Q: What surface of the target does this 94-residue minibinder cover? The target is the thiol:disulfide interchange protein DsbE.

Target sequence: MQGDKTLTQADLQGKPALVNVWATWCISCRVEHPVLNKLAEKGVVIYGINYKDDNASALKWLAEFHNPYQLDIRDEDGNLGLNLGVYGAPETFFIDAKGVIRDKFVGVIDETVWREQLAAKYQALVDEAKP

Starting binder: KKREFRKFLKDIKKTIKMSYRIFISGLKNSKGDKEKVRDRIEHFYITAKQLFKYILREVKRSDRRLYRKFKKVIKVYKKGDLLKMYKVLFKILA

A model of the two together, with the target as the first chain:
């Protein structure tokens, strides 16, 4: 069916990625946004889920604070988030090269969290995907 | 600067409101599923701690009277009733 054509599925296959749940009403998301920008600049593929948010506000945010997302998915009613097990923002899912969710991190990703907790998890997925 | 701090306070108020609404709605949608309820409570607790740490840091730099009010409320409710804490903080921001 059209609804399960898996824009998400197709976009997630081929290489590891992060899926970041965010919203403009989430002031804590502002803290991690610069870290996400840096990761994207270094080649980390990041997809966004704009969770229960106003689209106009989301566009303003990305214009003002830079867009780290390869693709940002609008989830205005929160139905996509519910199906993925999203409980709110910020949350970040770790996706392997086959599109499988391997881990979920709840909370803000600042520089310390990335360096000390998450970088190794991401690198493991990258290593796993090497031919 | 003063305009940016007022906007920051509006953003805090909105975050508190939305987080509260999402949590309450999520509990209703869990329909008594104990695992889902526990997971939503854990998410709410983790994100609340980070939010308040961020709020305290930023408010301290701009408004020490408000900082003391927030600190007092958080100290009273830290491991107790997070929903009541959110309501009191929202009222302070009104």
């Amino acid at each position: 069916m059209q609804g399960d054509k898996t824009l998400t599925q197709a976009d997630l296959q081929g290489k590891p990625a992060l899926v970041n749940v965010w919203a403009t009403w989430c002031i804590s998301c502002r803290v991690e946004h610069p870290v996400l920008n840096k990761l994207a600049e270094k080649g980390v593929v990041i997809y966004g889920i704009n969770y229960k948010d106003d689209n106009a506000s989301a566009l303003k945010w990305l214009a003002e604070f830079h867009n780290p997302y390869q693709l940002d998915i609008r989830d205005e009613d929160g139905n996509l988030g519910l199906n993925l097990g999203v409980y709110g923002a910020p949350e970040t899912f770790f996706i392997d090269a086959k599109g499988v969710i391997r881990d979920k991190f709840v909370g803000v990703i600042d520089e310390t969290v990335w360096r000390e907790q998450l970088a190794a998890k991401y690198q493991a997925l990258v290593d796993e995907a090497k031919p | 600067k003063k305009r940016e701090f007022r906007k920051f306070l509006k953003d805090i108020k909105k975050t508190i409101k939305m987080s509260y609404r999402i949590f309450i709605s999520g509990l209703k949608n869990s329909k008594g599923d104990k695992e889902k309820v526990r997971d939503r409570i854990e998410h709410f607790y983790i994100t609340a701690k980070q939010l308040f740490k961020y709020i305290l840091r930023e408010v301290k730099r701009s408004d020490r009277r408000l900082y003391r009010k927030f600190k007092k409320v958080i100290k009273v409710y830290k491991k107790g009733d997070l929903l009541k804490m959110y309501k009191v903080l929202f009222k302070i921001l009104a």

A: Two binder helices cover adjoining patches. Helix 1 lies mainly against target Trp25 and Ile27, while helix 2 runs from target Tyr87 past Glu91, Val106 and Val108 to Ile27 and Val31. All structures and binding effects here are computed predictions, not measurements. Each mutant is made from, and compared with, the best design so far, called the template.

Q: What do L51Q and Y54D do in helix 2?

A: Leu51 grazes target Ile27 and Ser28, and Tyr54 rests on target Ile27 and Val31. Predicted affinity falls sharply. No reliable pose emerges; a carboxylate may suit that hydrophobic patch poorly, though neither change is isolated.

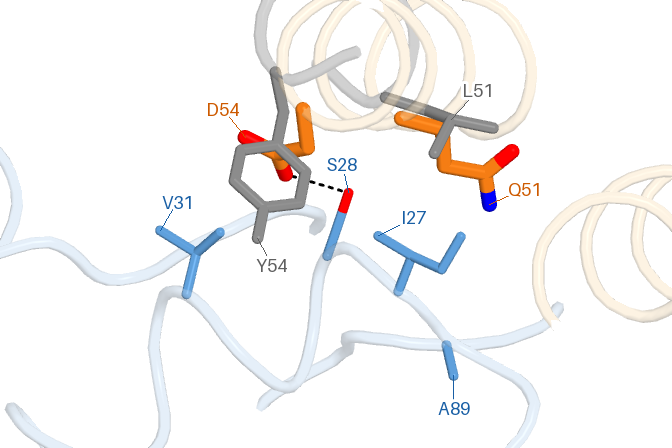
Y54D and L51Q near target Ile27, Ser28 and Val31, with old side chains gray, new ones orange and target residues blue. These views use one predicted model apiece and draw its polar contacts as dashes; the description keeps to bonds found in a majority of the models.

Q: What about N29H with Y54L?

A: Asn29, in helix 1, has no stable contact, while Tyr54 covers target Ile27 and Val31. The pair is expected to help and becomes the template. Leu54 keeps both partners and His29 reaches target Leu82, while binder His43 trades target Gly88 and Glu91 for Lys104. Either change could be improving the packing.

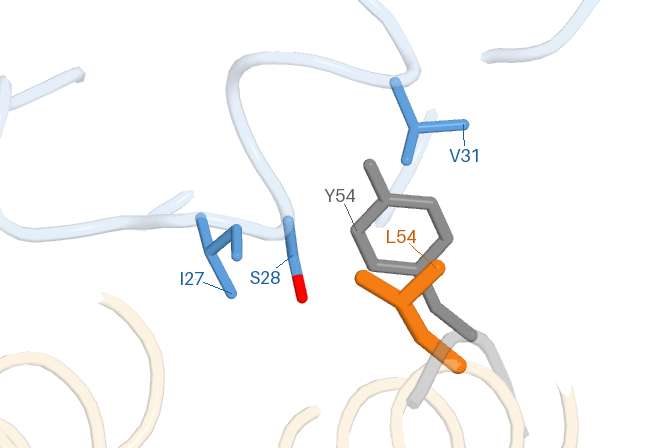
Y54L beside target Ile27 and Val31.

Q: And T15W in helix 1?

A: Thr15 hydrogen-bonds to the backbone of target Trp25 and Ile27 and leans against the latter. The change is predicted to diminish binding greatly. Trp15 touches target Trp25, Cys26 and Ile27 but makes neither bond, so bulk apparently cannot replace that polar anchor.

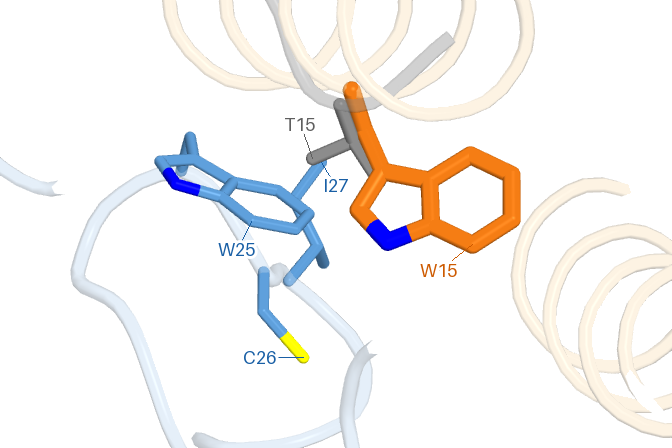
T15W with target Trp25, Cys26 and Ile27.

Q: How do H29K and H43R fare?

A: His29 touches target Leu82; His43, in helix 2, meets target Tyr87, Lys104 and Val106. Predicted affinity falls. Arg43 gains a salt bridge to target Glu91 and a hydrogen bond to the Gly85 backbone, but sits near positively charged Lys104. That repulsion, or Lys29's weaker contact, may outweigh the gains.

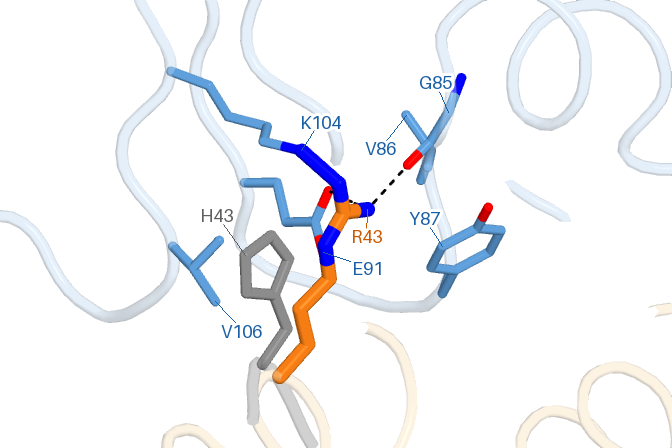
H43R among target Gly85, Tyr87, Glu91 and Lys104.

Q: What happens with D39Y and R40E?

A: Both original helix 2 residues lie against target Tyr87. This mutant is expected to hurt badly. It has no dependable pose, so disrupted packing around that ring is only a possible cause.

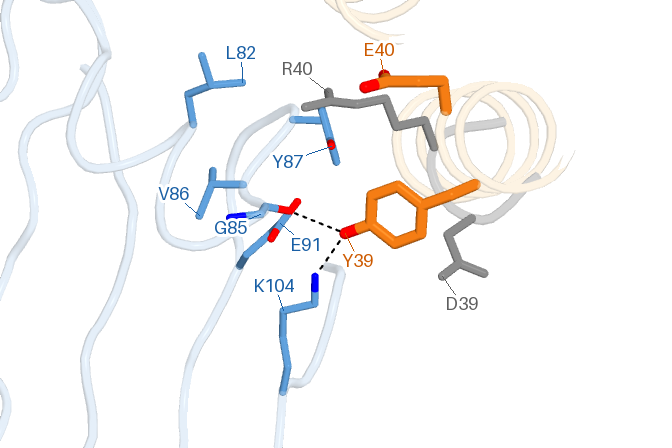
D39Y and R40E around target Tyr87.

Q: What about Q50R alone?

A: Gln50, in helix 2, contacts target Gly107 and Val108, hydrogen-bonding to the latter's backbone. Predicted affinity falls steeply. The binder cannot be placed with confidence; perhaps arginine's length or charge does not fit so close to the target backbone.

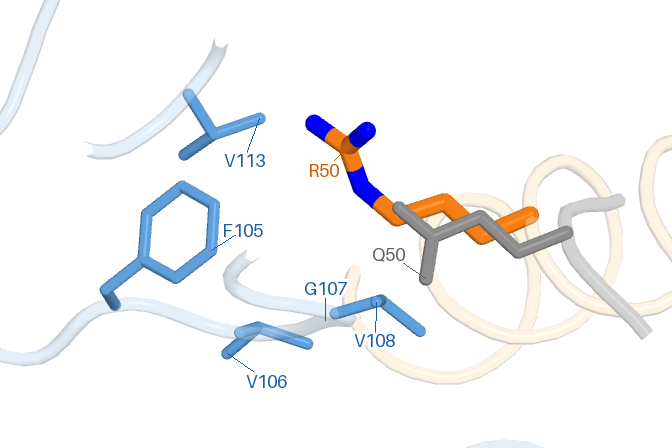
Q50R near target Gly107 and Val108.

Q: And K7Y with K36W?

A: Lys7, in helix 1, sits near the like-charged target Arg30, and Lys36, in helix 2, brushes target Tyr87. Together they are predicted to diminish binding. Tyr7 removes the repulsion but finds no partner, and Trp36 stays peripheral, so the contacts do not explain the loss.

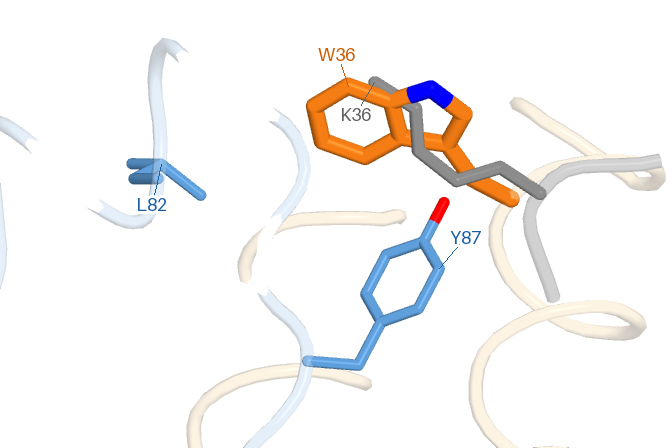
K36W near target Leu82 and Tyr87.

Q: What do D11E and M18P do in helix 1?

A: Asp11 forms a salt bridge with target Arg30, and Met18 rests on target Trp25. A large fall in predicted affinity follows. Glu11 touches target Ile27 without the bridge. Pro18 still meets target Trp25, but binder Lys14 no longer does. Proline may distort the helix, though the lost bridge could also matter.

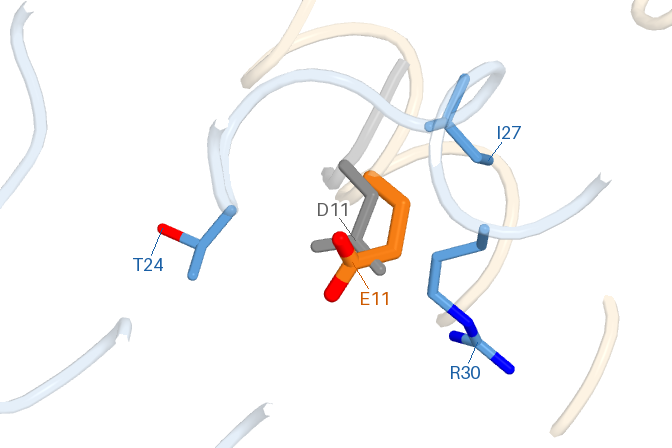
D11E near target Ile27 and Arg30.

Q: How about T15L with R40P?

A: Thr15 bonds to the target backbone at Trp25 and Ile27, while Arg40 contacts target Tyr87. The pair is expected to hurt severely, and no trustworthy pose results. Leucine's side chain cannot hydrogen-bond and proline can disrupt a helix, so either could be responsible.

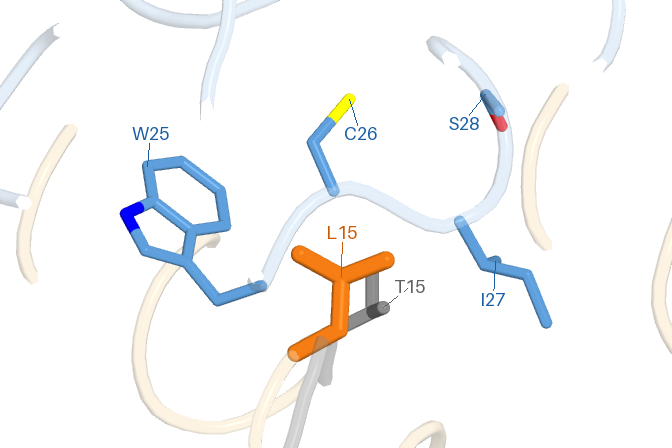
T15L laid onto the earlier design's pose, beside target Trp25 and Ile27.

Q: What does L51N do?

A: Leu51 only skims target Ile27 and Ser28. Predicted affinity rises, making this mutant the template. Asn51 hydrogen-bonds to target Ser28, which plausibly explains the gain: a short amide can pair with a hydroxyl where leucine cannot. Binder His43 also leaves target Lys104 for Gly88, Ala89 and a hydrogen bond to Glu91, while binder Phe8 loses target Ile27.

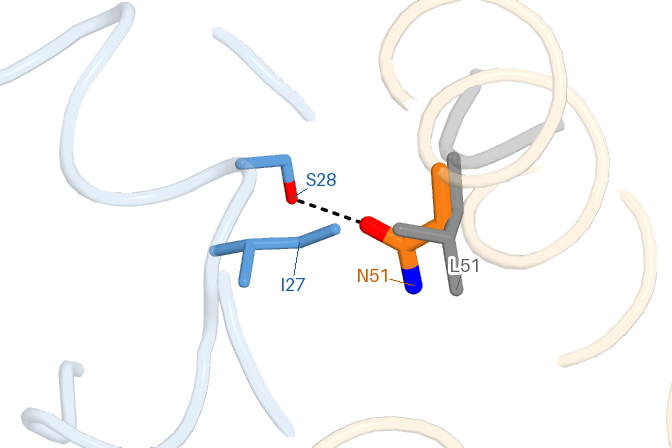
L51N beside target Ile27 and Ser28.

Q: And I12A with T15N?

A: Ile12, in helix 1, grazes target Ile27, and Thr15 holds its backbone bonds. The pair is predicted to boost binding and is carried forward. Asn15 keeps the bond to target Ile27 and packs against it and Trp25, while Ala12 stays marginal. Binder Phe8 and Asn51 gain contact with target Ile27, though His29 loses target Leu82. The helices may settle more snugly around Ile27, but neither change can take sole credit.

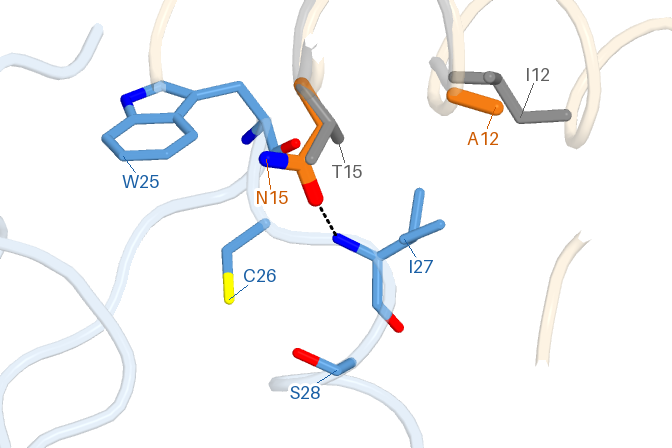
T15N and I12A near target Trp25 and Ile27.

Q: What about K28A and D39E?

A: Lys28, in helix 1, has no lasting contact, and Asp39 touches target Tyr87. Predicted affinity is about unchanged, so the template stays. Ala28 makes no contact, binder His29 regains target Leu82, and Glu39 adds a hydrogen bond to target Tyr87, perhaps merely replacing one with water.

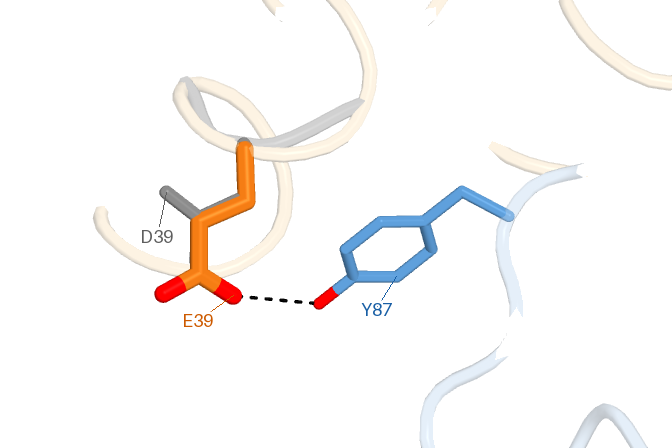
D39E beside target Tyr87.

Q: What does K2R do?

A: Lys2, early in helix 1, is off the interface. The change is expected to be neutral, probably because arginine keeps the charge and also stays clear of the target.

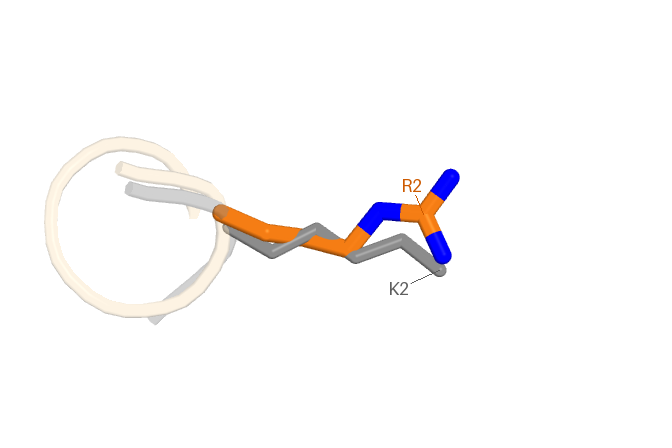
K2R, with no target residue close enough to draw.

Q: How do T47I and Q50E fare in helix 2?

A: Thr47 lightly touches target Ala89, Pro90 and Val106; Gln50 meets target Gly107 and bonds to the Val108 backbone. Predicted affinity falls sharply. Ile47 presses on target Gly88, Glu91 and Val106, and Glu50 retains only packing against target Val108. Binder His43 loses target Gly88, Ala89 and its Glu91 bond, suggesting crowding.

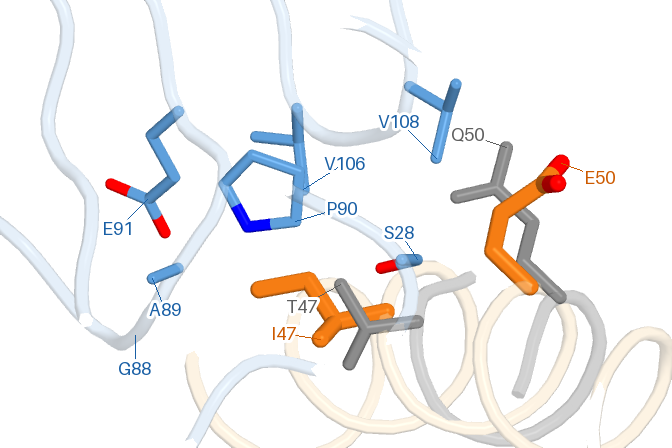
T47I and Q50E near target Gly88, Glu91, Val106 and Val108.

Q: And T47I by itself?

A: Thr47 starts with the same light contacts. This change is expected to hurt, though less than the pair. Ile47 meets target Gly88 and Val106, while binder His43 loses packing against target Gly88, Ala89 and Glu91 and meets Lys104. The larger side chain seems to displace its neighbor.

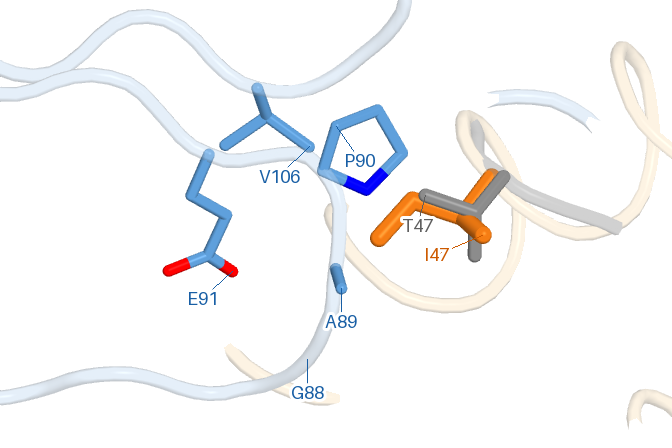
T47I among target Gly88, Ala89 and Val106.

Q: What about D11P with L54V?

A: In this template Asp11 only brushes target Trp25 and Ile27, while Leu54 spans target Ile27 and Val31. The mutant is predicted to diminish binding. Pro11 remains peripheral, and Val54 no longer reaches target Val31. Lost packing or proline's strain on the helix could account for it.

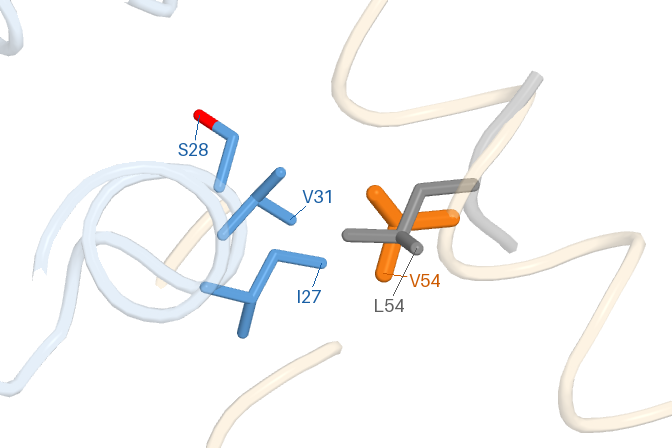
L54V beside target Ile27 and Val31.

Q: What happens with R3K?

A: Arg3, in helix 1, has no regular target partner. Predicted affinity holds roughly steady. Lys3 finds none either, as seems reasonable for a conservative swap away from the interface.

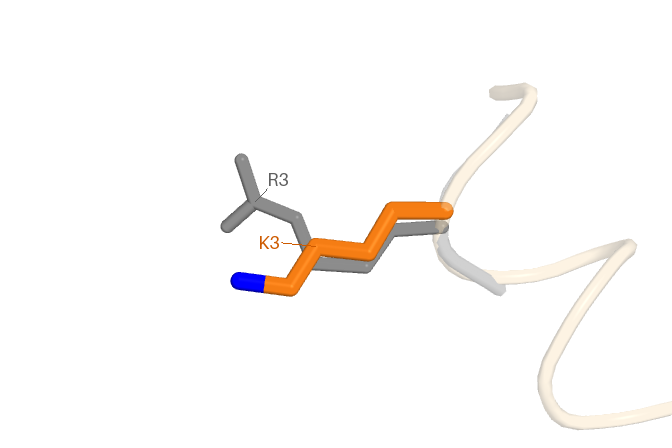
R3K, with no target residue near enough to show.

Q: And K36D?

A: Lys36 just grazes target Tyr87. Little difference in binding is expected, and the template stays. Asp36 packs against that tyrosine and hydrogen-bonds to it, suggesting again that an extra bond there adds little.

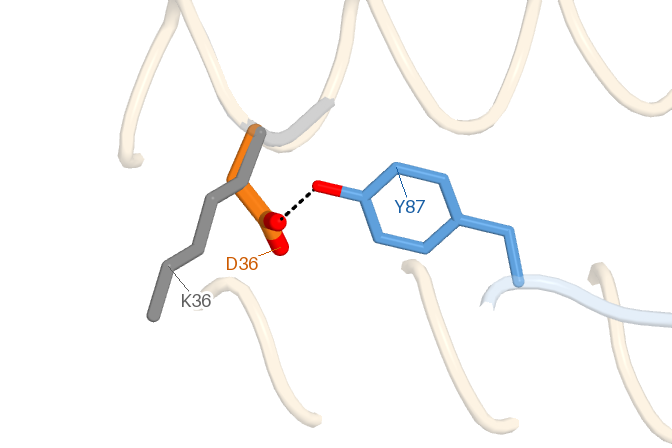
K36D beside target Tyr87.

Q: What does Q50E do alone?

A: Gln50 lies against target Gly107 and Val108, bonded to the latter's backbone. Predicted affinity is essentially level, and the change is not kept. The similarly shaped Glu50 preserves those contacts, so the earlier pair's large loss appears to depend on having Ile47 alongside it.

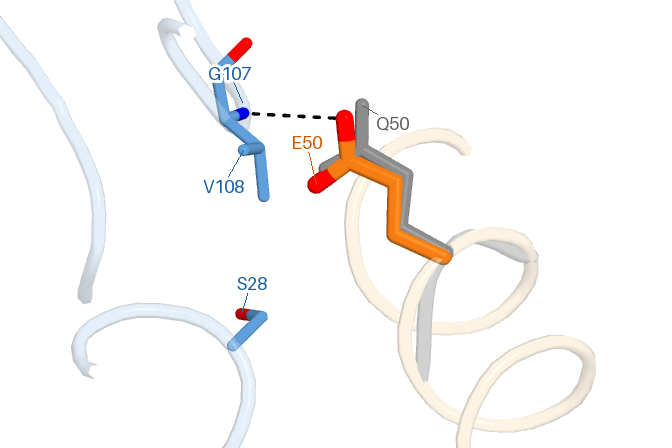
Q50E near target Gly107 and Val108.

Q: Which design comes out best overall?

A: The one carrying I12A, T15N, N29H, L51N and Y54L. Its predicted affinity is far above the start's, and its interface is modelled with confidence.

Final binder: KKREFRKFLKDAKKNIKMSYRIFISGLKHSKGDKEKVRDRIEHFYITAKQNFKLILREVKRSDRRLYRKFKKVIKVYKKGDLLKMYKVLFKILA

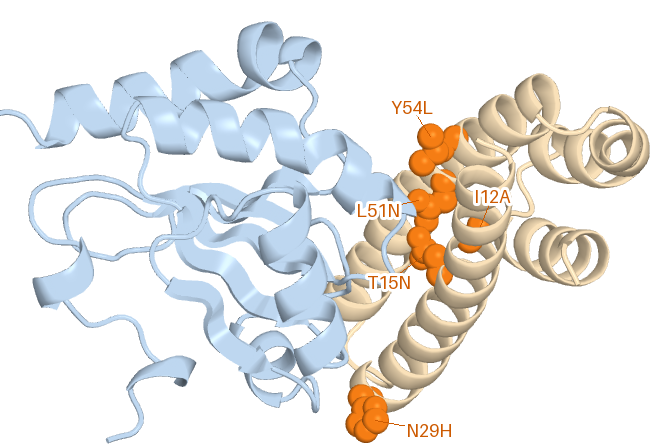
The whole final complex, target pale blue and binder pale orange, with side chains that differ from the start as orange spheres.

Q: So what does this target want from a binder?

A: The predictions favor hydrophobic cover for target Trp25, Ile27 and Val31, supplied by binder Phe8, Met18, Ile22, Leu54 and Ile55. They also favor well-fitted polar side chains: binder Asn15 for the target Ile27 backbone, Asn51 for target Ser28, His43 for target Glu91, and glutamine or glutamate at 50 for the target Val108 backbone. Binder Asp39 and Arg40 cover target Tyr87, where additional hydrogen bonds bring no clear predicted gain.

They disfavor large hydrophobic residues at binder position 15, isoleucine at 47 and arginine at 50. Prolines in the contacting helices, aspartate or valine at 54, arginine at 43 and charge reversal at 40 also look risky, though each appears only alongside another change.